# Reshaping a minibinder against a DsbD N-terminal domain-containing protein

The target was a thiol:disulfide interchange protein DsbD N-terminal domain-containing protein from a Gemmatimonadota bacterium, possibly just one domain of it.

Target sequence: MRLIAALLLVATAACQGPGGRAGGAGRAPLVVFEAGPPLRLMAAPGVRINARLKPALELDGGMVLRFDSPYLTADSAYFAAPPTAALPSGPRRGTLRVSVCPSGERLCRSLEMTVAW

Starting minibinder, 74 residues long: MEELKIKEIDFGDYKIIKLQLGDKEIELEKYKDSDEGIVHLVSDVSSNEEADELVERFKKAVSKKLSIKFLINN

A model of the two together, with the target as the first chain:
């Protein structure tokens, strides 16, 4: 099982993400990609995933997967449960784009990271 | 004066307008039938005050090129 680099604390070459870096960045990632099935995005505590801009994974072959969940916050602005995407056949590597909205911050952040599983 | 770079990515019902000034970048999420763009940070900032200053820099630069309202919504 390949993990999003943002989960790793230590000792690996070259796995990189906007919310976390391999090699002791010291900061927890804002979102964790969880290979499935289904593929799932787990927000860090105090972080919400913007439901108005569904997360997208562009696979190396050009296929785009959209992450979704029917469980939203009352204002429908955020996911209340981790959004998911069906696991496709074919490439298991791509670029994930996700809008995350940390509590206490005025702005959501646009994250872009390479994921592989 | 930093040169504003603009790139658009179209997703059908909305588009992402990527804006860059020097080494700083934000994105606007804009639905097709709206004149508002929801602001997203791309570059790291260390505080809400720094975020506000960055957004104001982009507002000034964009007003010379696009007619779009910045909407802050978190």
């Amino acid at each position: 099982m390949r993990l999003i680099a943002a989960l790793l604390l230590v000792a690996t070459a070259a796995c990189q993400g906007p919310g976390g870096r391999a090699g002791g960045a010291g900061r927890a990632p804002l979102v964790v990609f969880e290979a499935g099935p289904p593929l799932r995005l787990m927000a860090a505590p105090g972080v919400r995933i913007n439901a108005r801009l569904k997360p997208a994974l562009e696979l190396d072959g050009g296929m785009v997967l959209r992450f979704d969940s029917p469980y939203l916050t009352a204002d429908s602005a955020y996911f209340a449960a981790p959004p998911t995407a069906a696991l496709p056949s074919g490439p298991r590597r791509g670029t994930l784009r996700v809008s995350v909205c940390p509590s206490g911050e005025r702005l959501c952040r646009s994250l872009e990271m390479t994921v592989a599983w | 004066m930093e040169e504003l770079k603009i790139k658009e990515i179209d997703f059908g019902d909305y588009k992402i307008i990527k804006l860059q000034l020097g080494d700083k970048e934000i994105e606007l999420e804009k639905y097709k039938d709206s004149d508002e763009g929801i602001v997203h940070l791309v570059s790291d900032v260390s505080s809400n005050e720094e975020a506000d200053e960055l957004v104001e820099r982009f507002k000034k630069a964009v007003s010379k090129k696009l007619s779009i309202k910045f909407l802050i919504n978190n």

The site on the target was rich in arginine. It included a loop carrying Arg106, Leu107 and Cys108, the flanking strands with Arg97, Ser99, Arg109 and Ser110, and further surface contributed by Arg48, Leu53, Lys54, Arg66 and Tyr78.

All structures and binding effects described here, however believable, were computed rather than measured. Each design made one replacement in the binder and was compared with the parent sequence, meaning the best design up to that point. A replacement was carried forward only if it improved predicted binding.

## Around the target's Arg106 and Leu107

The first design, L41I, reduced predicted binding. Binder Leu41 had rested against target Leu107 and Arg109, while its backbone formed hydrogen bonds with the backbones of target Cys108 and Ser110. With isoleucine, the binder could not be placed reliably. Isoleucine is as large as leucine but branches closer to the main chain, so its shape may have fitted poorly where the two backbones met.

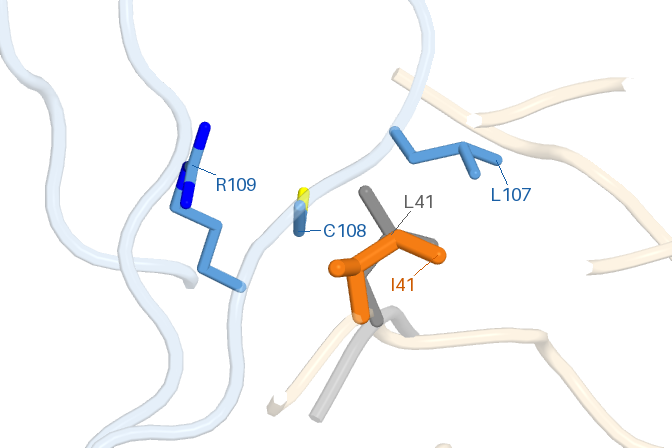
L41I beside target Leu107, Cys108 and Arg109, with the old side chain in gray, the new one in orange and target residues in blue. These views use one predicted model apiece and draw its polar contacts as dashes; only those that persist from model to model count as bonds in the text.

With N74K, predicted binding was essentially unchanged. The binder's terminal Asn74 had hydrogen-bonded to target Arg48, Tyr78 and the backbone of Glu105, and had lain against Leu107 and Cys108. Lysine instead leaned on target Cys101 and Arg106 and bonded to the backbones of Pro102 and Glu105. One set of contacts apparently compensated for the other, and asparagine stayed.

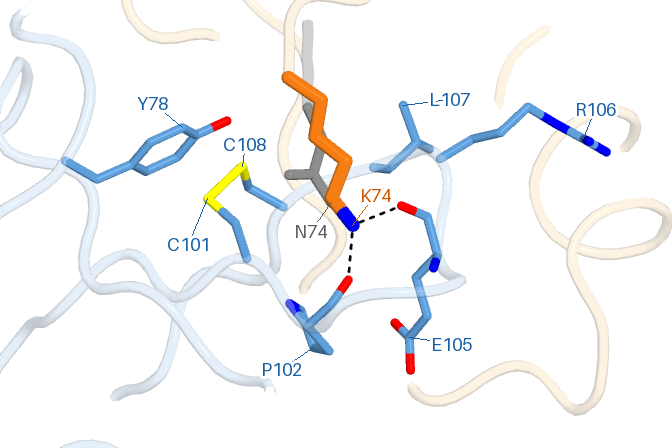
N74K among target Tyr78, Cys101, Pro102 and Glu105 through Cys108.

V39D sharply reduced predicted binding. Val39, on the binder's fourth strand, had made a nonpolar contact with target Leu107, and the aspartate variant had no dependable binding arrangement. Burying a carboxylate against leucine strips away its water without offering a polar partner, a likely penalty even on a positively charged target.

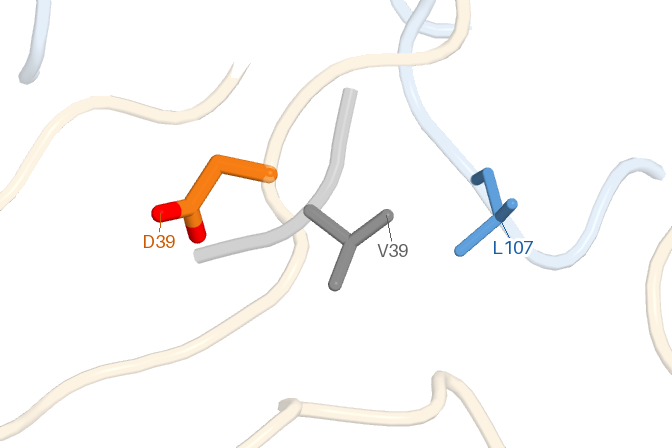
V39D near target Leu107, with the variant laid onto the parent's pose.

The replacement D52W reduced predicted binding. Asp52, on the binder's helix, had sat against target Arg106 and formed a salt bridge with it. Tryptophan can stack on arginine, but here the complex became too uncertain to show any such contact. The loss of the charge pair, the added bulk or both could have been responsible.

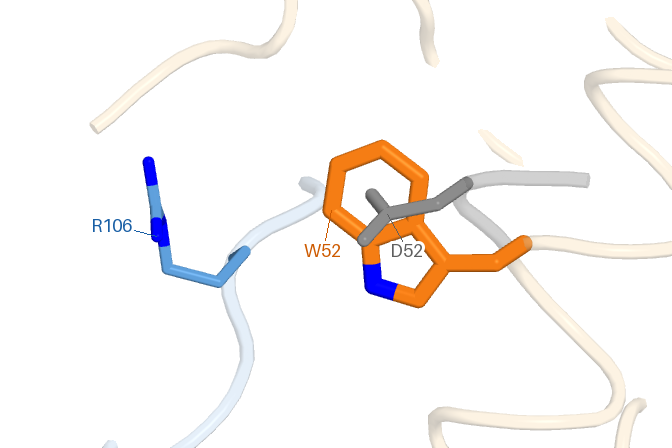
D52W next to target Arg106.

Under V39L, predicted binding fell. Leucine kept the nonpolar character with which binder Val39 had met target Leu107, yet no trustworthy placement emerged. The setback was smaller than with aspartate, which suggested that this position needed both hydrophobicity and the compact, strand-favoring shape of valine.

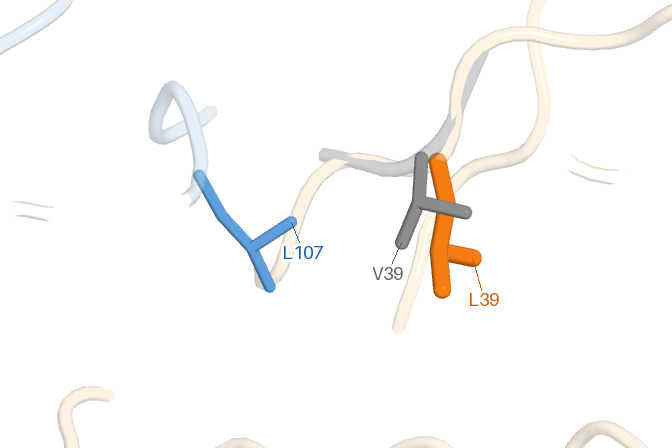
V39L superimposed on the parent's pose, beside target Leu107.

Next came N48Y, which greatly reduced predicted binding. From the binder's helix, Asn48 had hydrogen-bonded to the backbones of target Gly104 and Arg106 and nestled against Arg106. The tyrosine variant could not be positioned with confidence. A short amide can bond to a main chain at close range, and a long aromatic side chain probably could not reproduce that geometry.

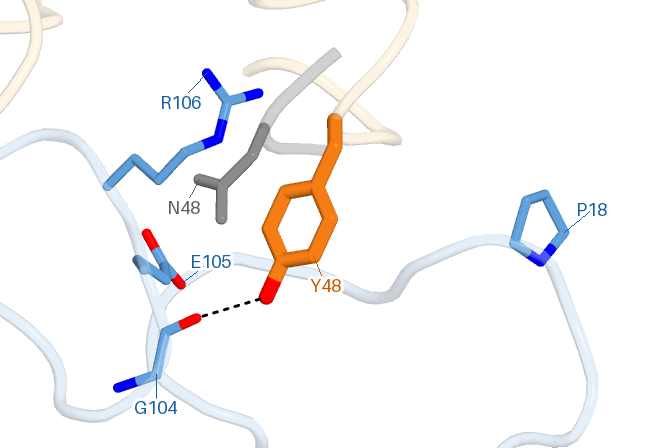
N48Y with target Pro18, Gly104, Glu105 and Arg106.

D52Q lowered predicted binding. Glutamine is polar and much smaller than tryptophan, but it could not supply the salt bridge from binder Asp52 to target Arg106, and the binding mode was again unresolved. Since two very different neutral residues both fell short, the negative charge was probably what mattered here.

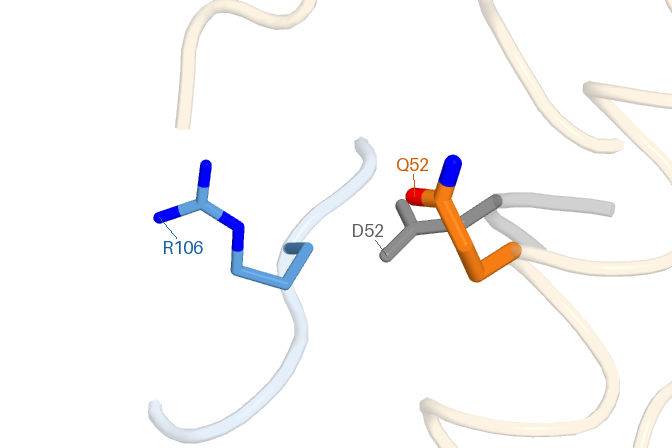
D52Q alongside target Arg106.

The design carrying I72V improved predicted binding and became the parent sequence. Ile72, in the binder's C-terminal loop, had touched target Leu107, whereas valine touched both Arg106 and Leu107. The neighboring binder Asn73 also gained a hydrogen bond to target Arg48. Removing a single carbon may have let the tail settle more closely against the target.

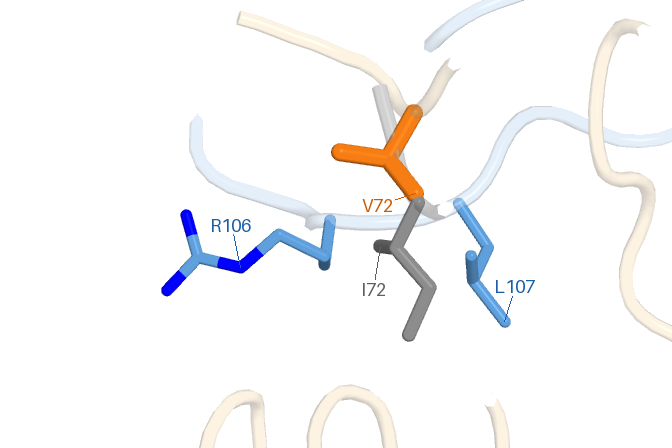
I72V beside target Arg106 and Leu107.

## The binder's body and the surface near target Leu53 and Arg66

F58M left predicted binding about where it was. Neither phenylalanine nor methionine at this position in the binder's helix made lasting contact with the target. Binder Ile38 picked up a contact with target Leu53, but this brought no clear benefit, and Phe58 was retained.

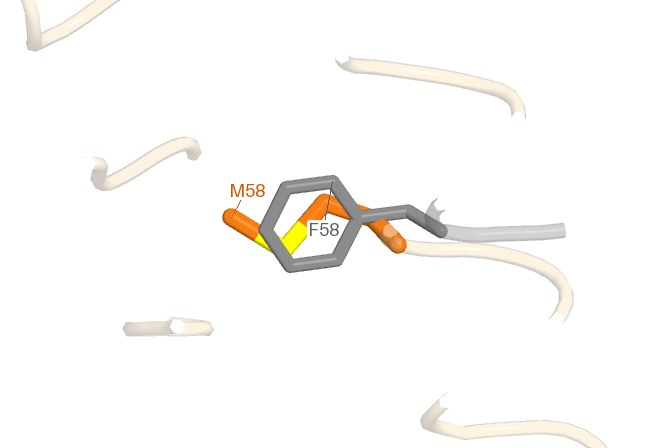
F58M, with no target residue close enough to be drawn.

Y31E greatly improved predicted binding. Tyr31, on the binder's third strand, had lain against target Leu53 and hydrogen-bonded to the backbone of Lys54. Glutamate preserved both interactions and added a salt bridge to target Arg66, while binder Asn74 gained a hydrogen bond to target Asp75. The likely advantage was that glutamate answered a nearby positive charge while still doing the tyrosine's work. The parent sequence now carried I72V and Y31E.

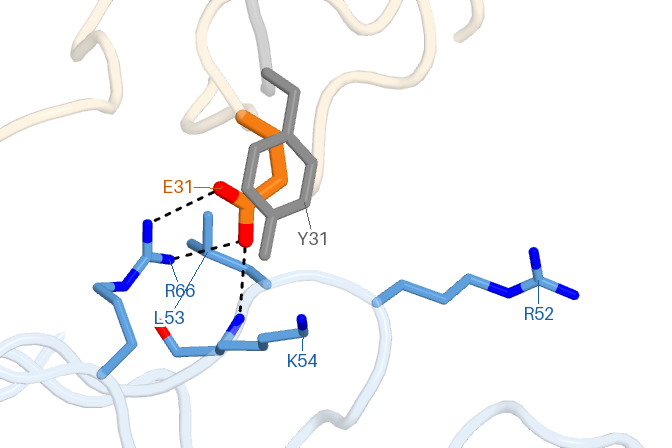
Y31E among target Arg52, Leu53, Lys54 and Arg66.

At the adjacent position, K30M reduced predicted binding. Binder Lys30 had only grazed target Leu53, and methionine did the same, so the contacts did not explain the result.

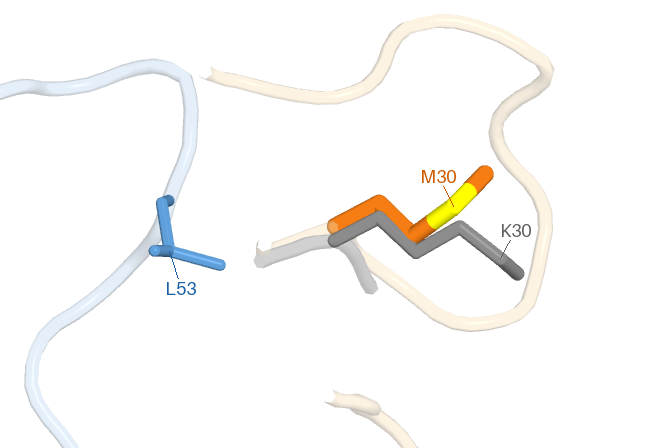
K30M near target Leu53.

With F11L, predicted binding dropped steeply. Phe11, in a binder loop, had pressed against target Arg97, whereas leucine merely brushed Arg66 and the binder shifted. Binder Glu31 lost its contacts with target Leu53 and the Lys54 backbone, and binder Tyr14 left target Ala56. Binder Glu27 gained a hydrogen bond to target Ser110, and binder Lys18 gained a salt bridge to target Glu112 but also approached the like-charged Arg97. The aromatic ring may have helped hold the whole sheet in position.

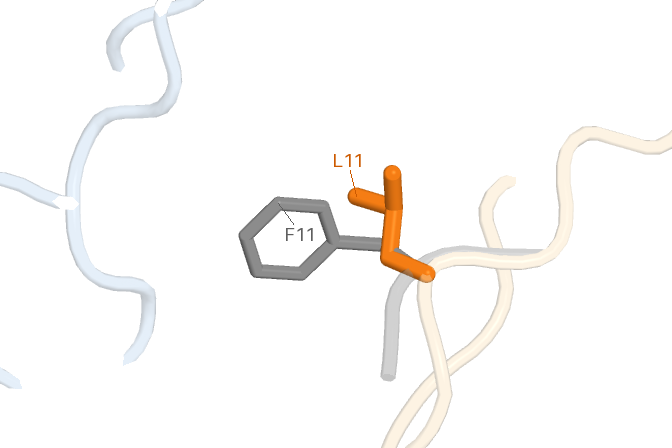
F11L, with the old binder laid onto the new pose and no target residue near enough to be drawn.

## The binder's tail, helix and second strand

V72I, which restored the starting residue, strongly reduced predicted binding. Isoleucine touched target Arg106 and Leu107 just as valine had, but the binder moved. Binder Tyr14 parted from target Ala56, and binder Glu31 from target Leu53 and Lys54. Binder Glu27 and Leu41 gained hydrogen bonds to target Ser110, while binder Lys18 came close to the positive charge of target Arg97. This loss exceeded the earlier gain from I72V, perhaps because the contacts of Glu31 depended on the seating that valine allowed.

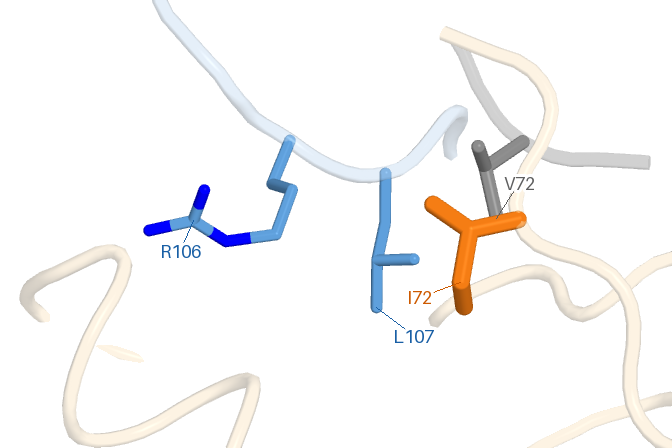
V72I next to target Arg106 and Leu107.

The replacement Q20K improved predicted binding. Neither residue at this position on the binder's second strand held a steady contact with the target, and the only change noted elsewhere was the loss of the hydrogen bond from binder Asn74 to target Asp75. The contacts therefore offered no explanation, although an effect within the binder itself was possible. Q20K joined I72V and Y31E in the parent sequence.

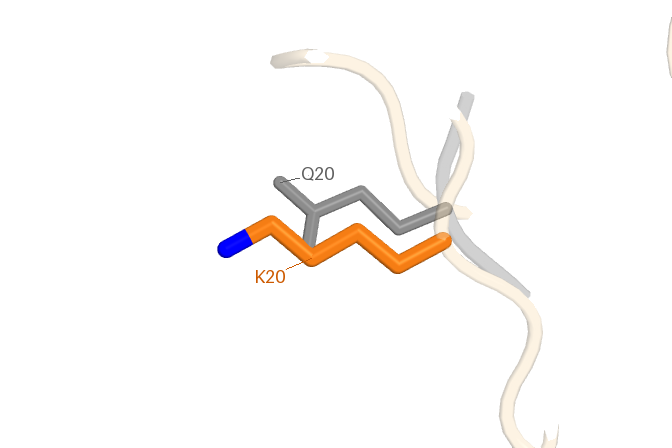
Q20K, with no target residue within drawing distance.

V55M weakened predicted binding. Val55, on the binder's helix, had made glancing contact with target Leu107, and methionine made no persistent contact at all. So small a change hardly accounted for the outcome, but the longer side chain may have disturbed the binder's own packing.

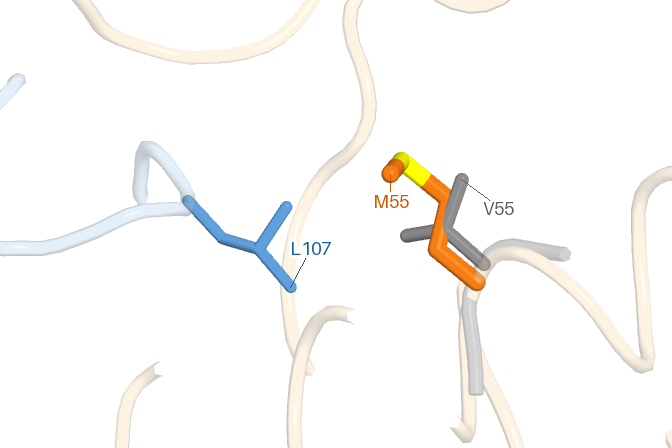
V55M near target Leu107.

I16W brought a large reduction in predicted binding. Ile16, on the binder's second strand, had rested on target Arg97, which the larger tryptophan only skimmed. Contacts rearranged around it: binder Asp13 lost target Arg66, binder Tyr14 moved from target Ala56 to Leu53, binder Ile38 moved from target Leu53 to Cys108, and binder Glu29 gained a hydrogen bond to target Ser110. The indole ring seemed too bulky to fit without displacing its neighbors.

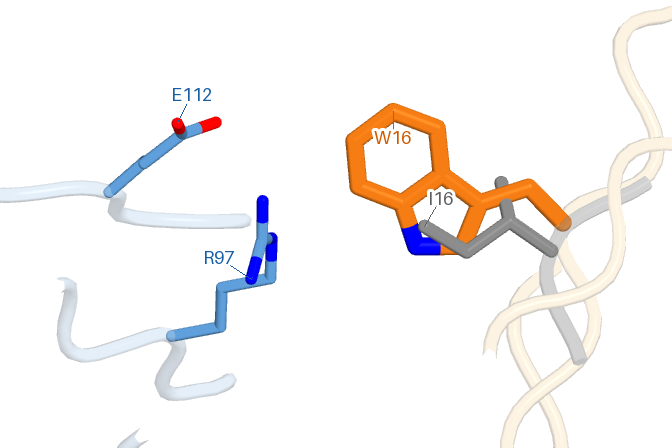
I16W with target Arg97 and Glu112.

## The binder's third and first strands

For E31R, predicted binding was much reduced. Binder Glu31 had touched target Leu53, bonded to the Lys54 backbone and paired with Arg66. Arginine did none of this and lay near the like charge of target Arg52. The binder shifted, separating its Asp13, Tyr14 and Glu29 from target Arg66, Ala56 and Arg97, respectively. As with V72I, binder Glu27 and Leu41 bonded to target Ser110, and binder Lys18 neared target Arg97. Together with the gain from Y31E, this pointed to a preference for negative charge at position 31.

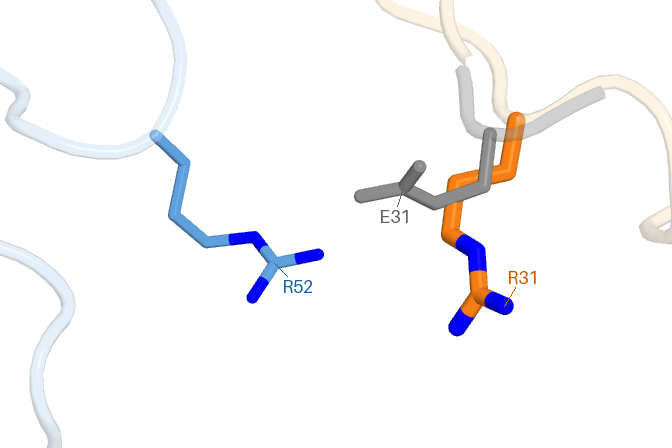
E31R near target Arg52, with the old binder laid onto the new pose.

K30I cut predicted binding severely. Binder Lys30 had made only marginal contact with target Leu53, yet with isoleucine no reliable complex was obtained. The contacts again gave no reason. Because methionine and isoleucine are both nonpolar, the lysine's charge or polarity may have supported the binder's structure here.

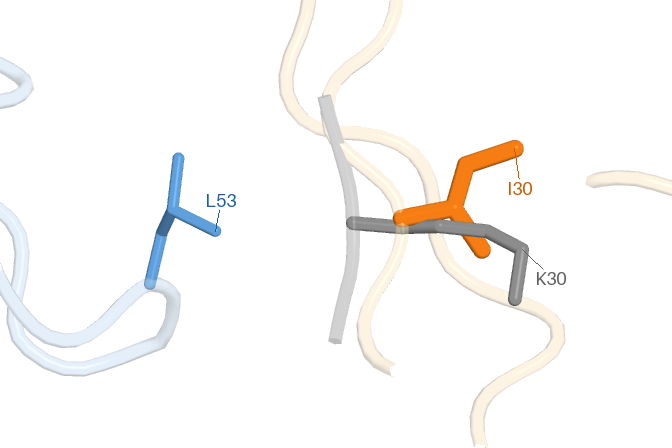
K30I overlaid on the parent's pose, beside target Leu53.

I9K made no appreciable difference to predicted binding. Neither isoleucine nor lysine at this position on the binder's first strand engaged the target steadily, and the parent sequence kept Ile9.

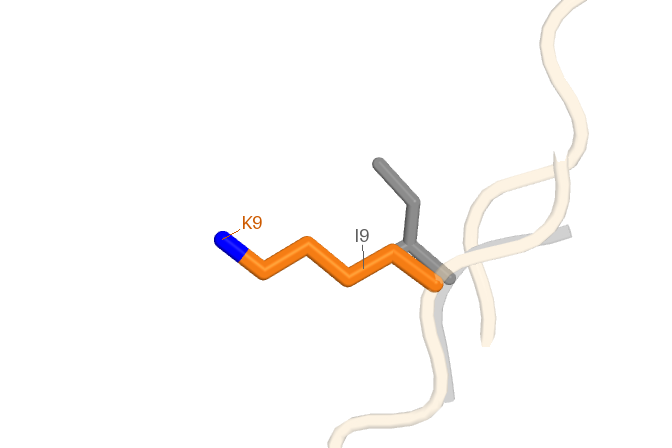
I9K, with no target residue close enough to appear.

## The whole interface

The best design overall carried Q20K, Y31E and I72V. Its predicted binding was greatly improved over the start, and its interface was modelled with confidence.

Final sequence: MEELKIKEIDFGDYKIIKLKLGDKEIELEKEKDSDEGIVHLVSDVSSNEEADELVERFKKAVSKKLSIKFLVNN

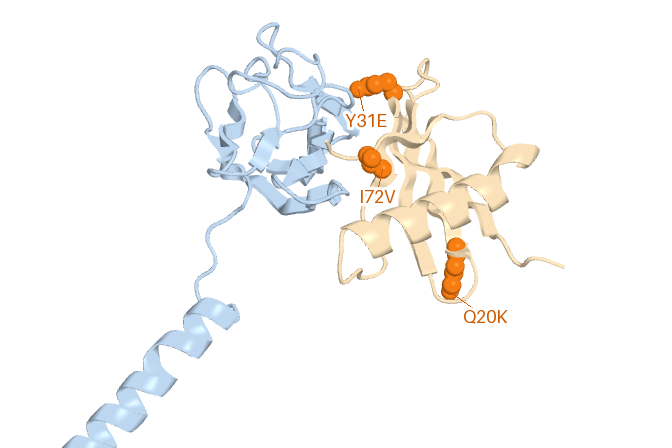
The final complex, with the target in pale blue, the binder in pale orange and the side chains from Q20K, Y31E and I72V as orange spheres.

The predictions favored a binder that surrounded target Leu107 with closely fitted nonpolar side chains: valine at 39, leucine at 41 and valine at 72. Even conservative replacements at these positions reduced predicted binding. Hydrogen bonds secured the same target loop through the binder's Leu41 backbone and the short amide of Asn48. Binder His40, Ala51 and Asn73 also made contacts in this region, although they were never varied.

Acidic side chains were favored where they could reach a particular arginine, with binder Asp52 facing target Arg106 and binder Glu31 facing target Arg66. In the final model, binder Asp13 and Glu29 formed further salt bridges to target Arg66 and Arg97, respectively. The predictions also preferred binder Phe11 and Ile16 near target Arg97, and binder Lys20, Lys30 and Val55 for reasons the contacts left unclear. Binder positions 9, 58 and 74 each tolerated the one replacement tried.

The predictions argued against a charge at binder position 39, a neutral residue at 52, a positive one at 31, a nonpolar one at 30, and bulky rings at 16 or 48. What they favored against this target was a snug hydrophobic fit around its Leu107, hydrogen bonds to the backbone of that loop, and carboxylates placed opposite its arginines.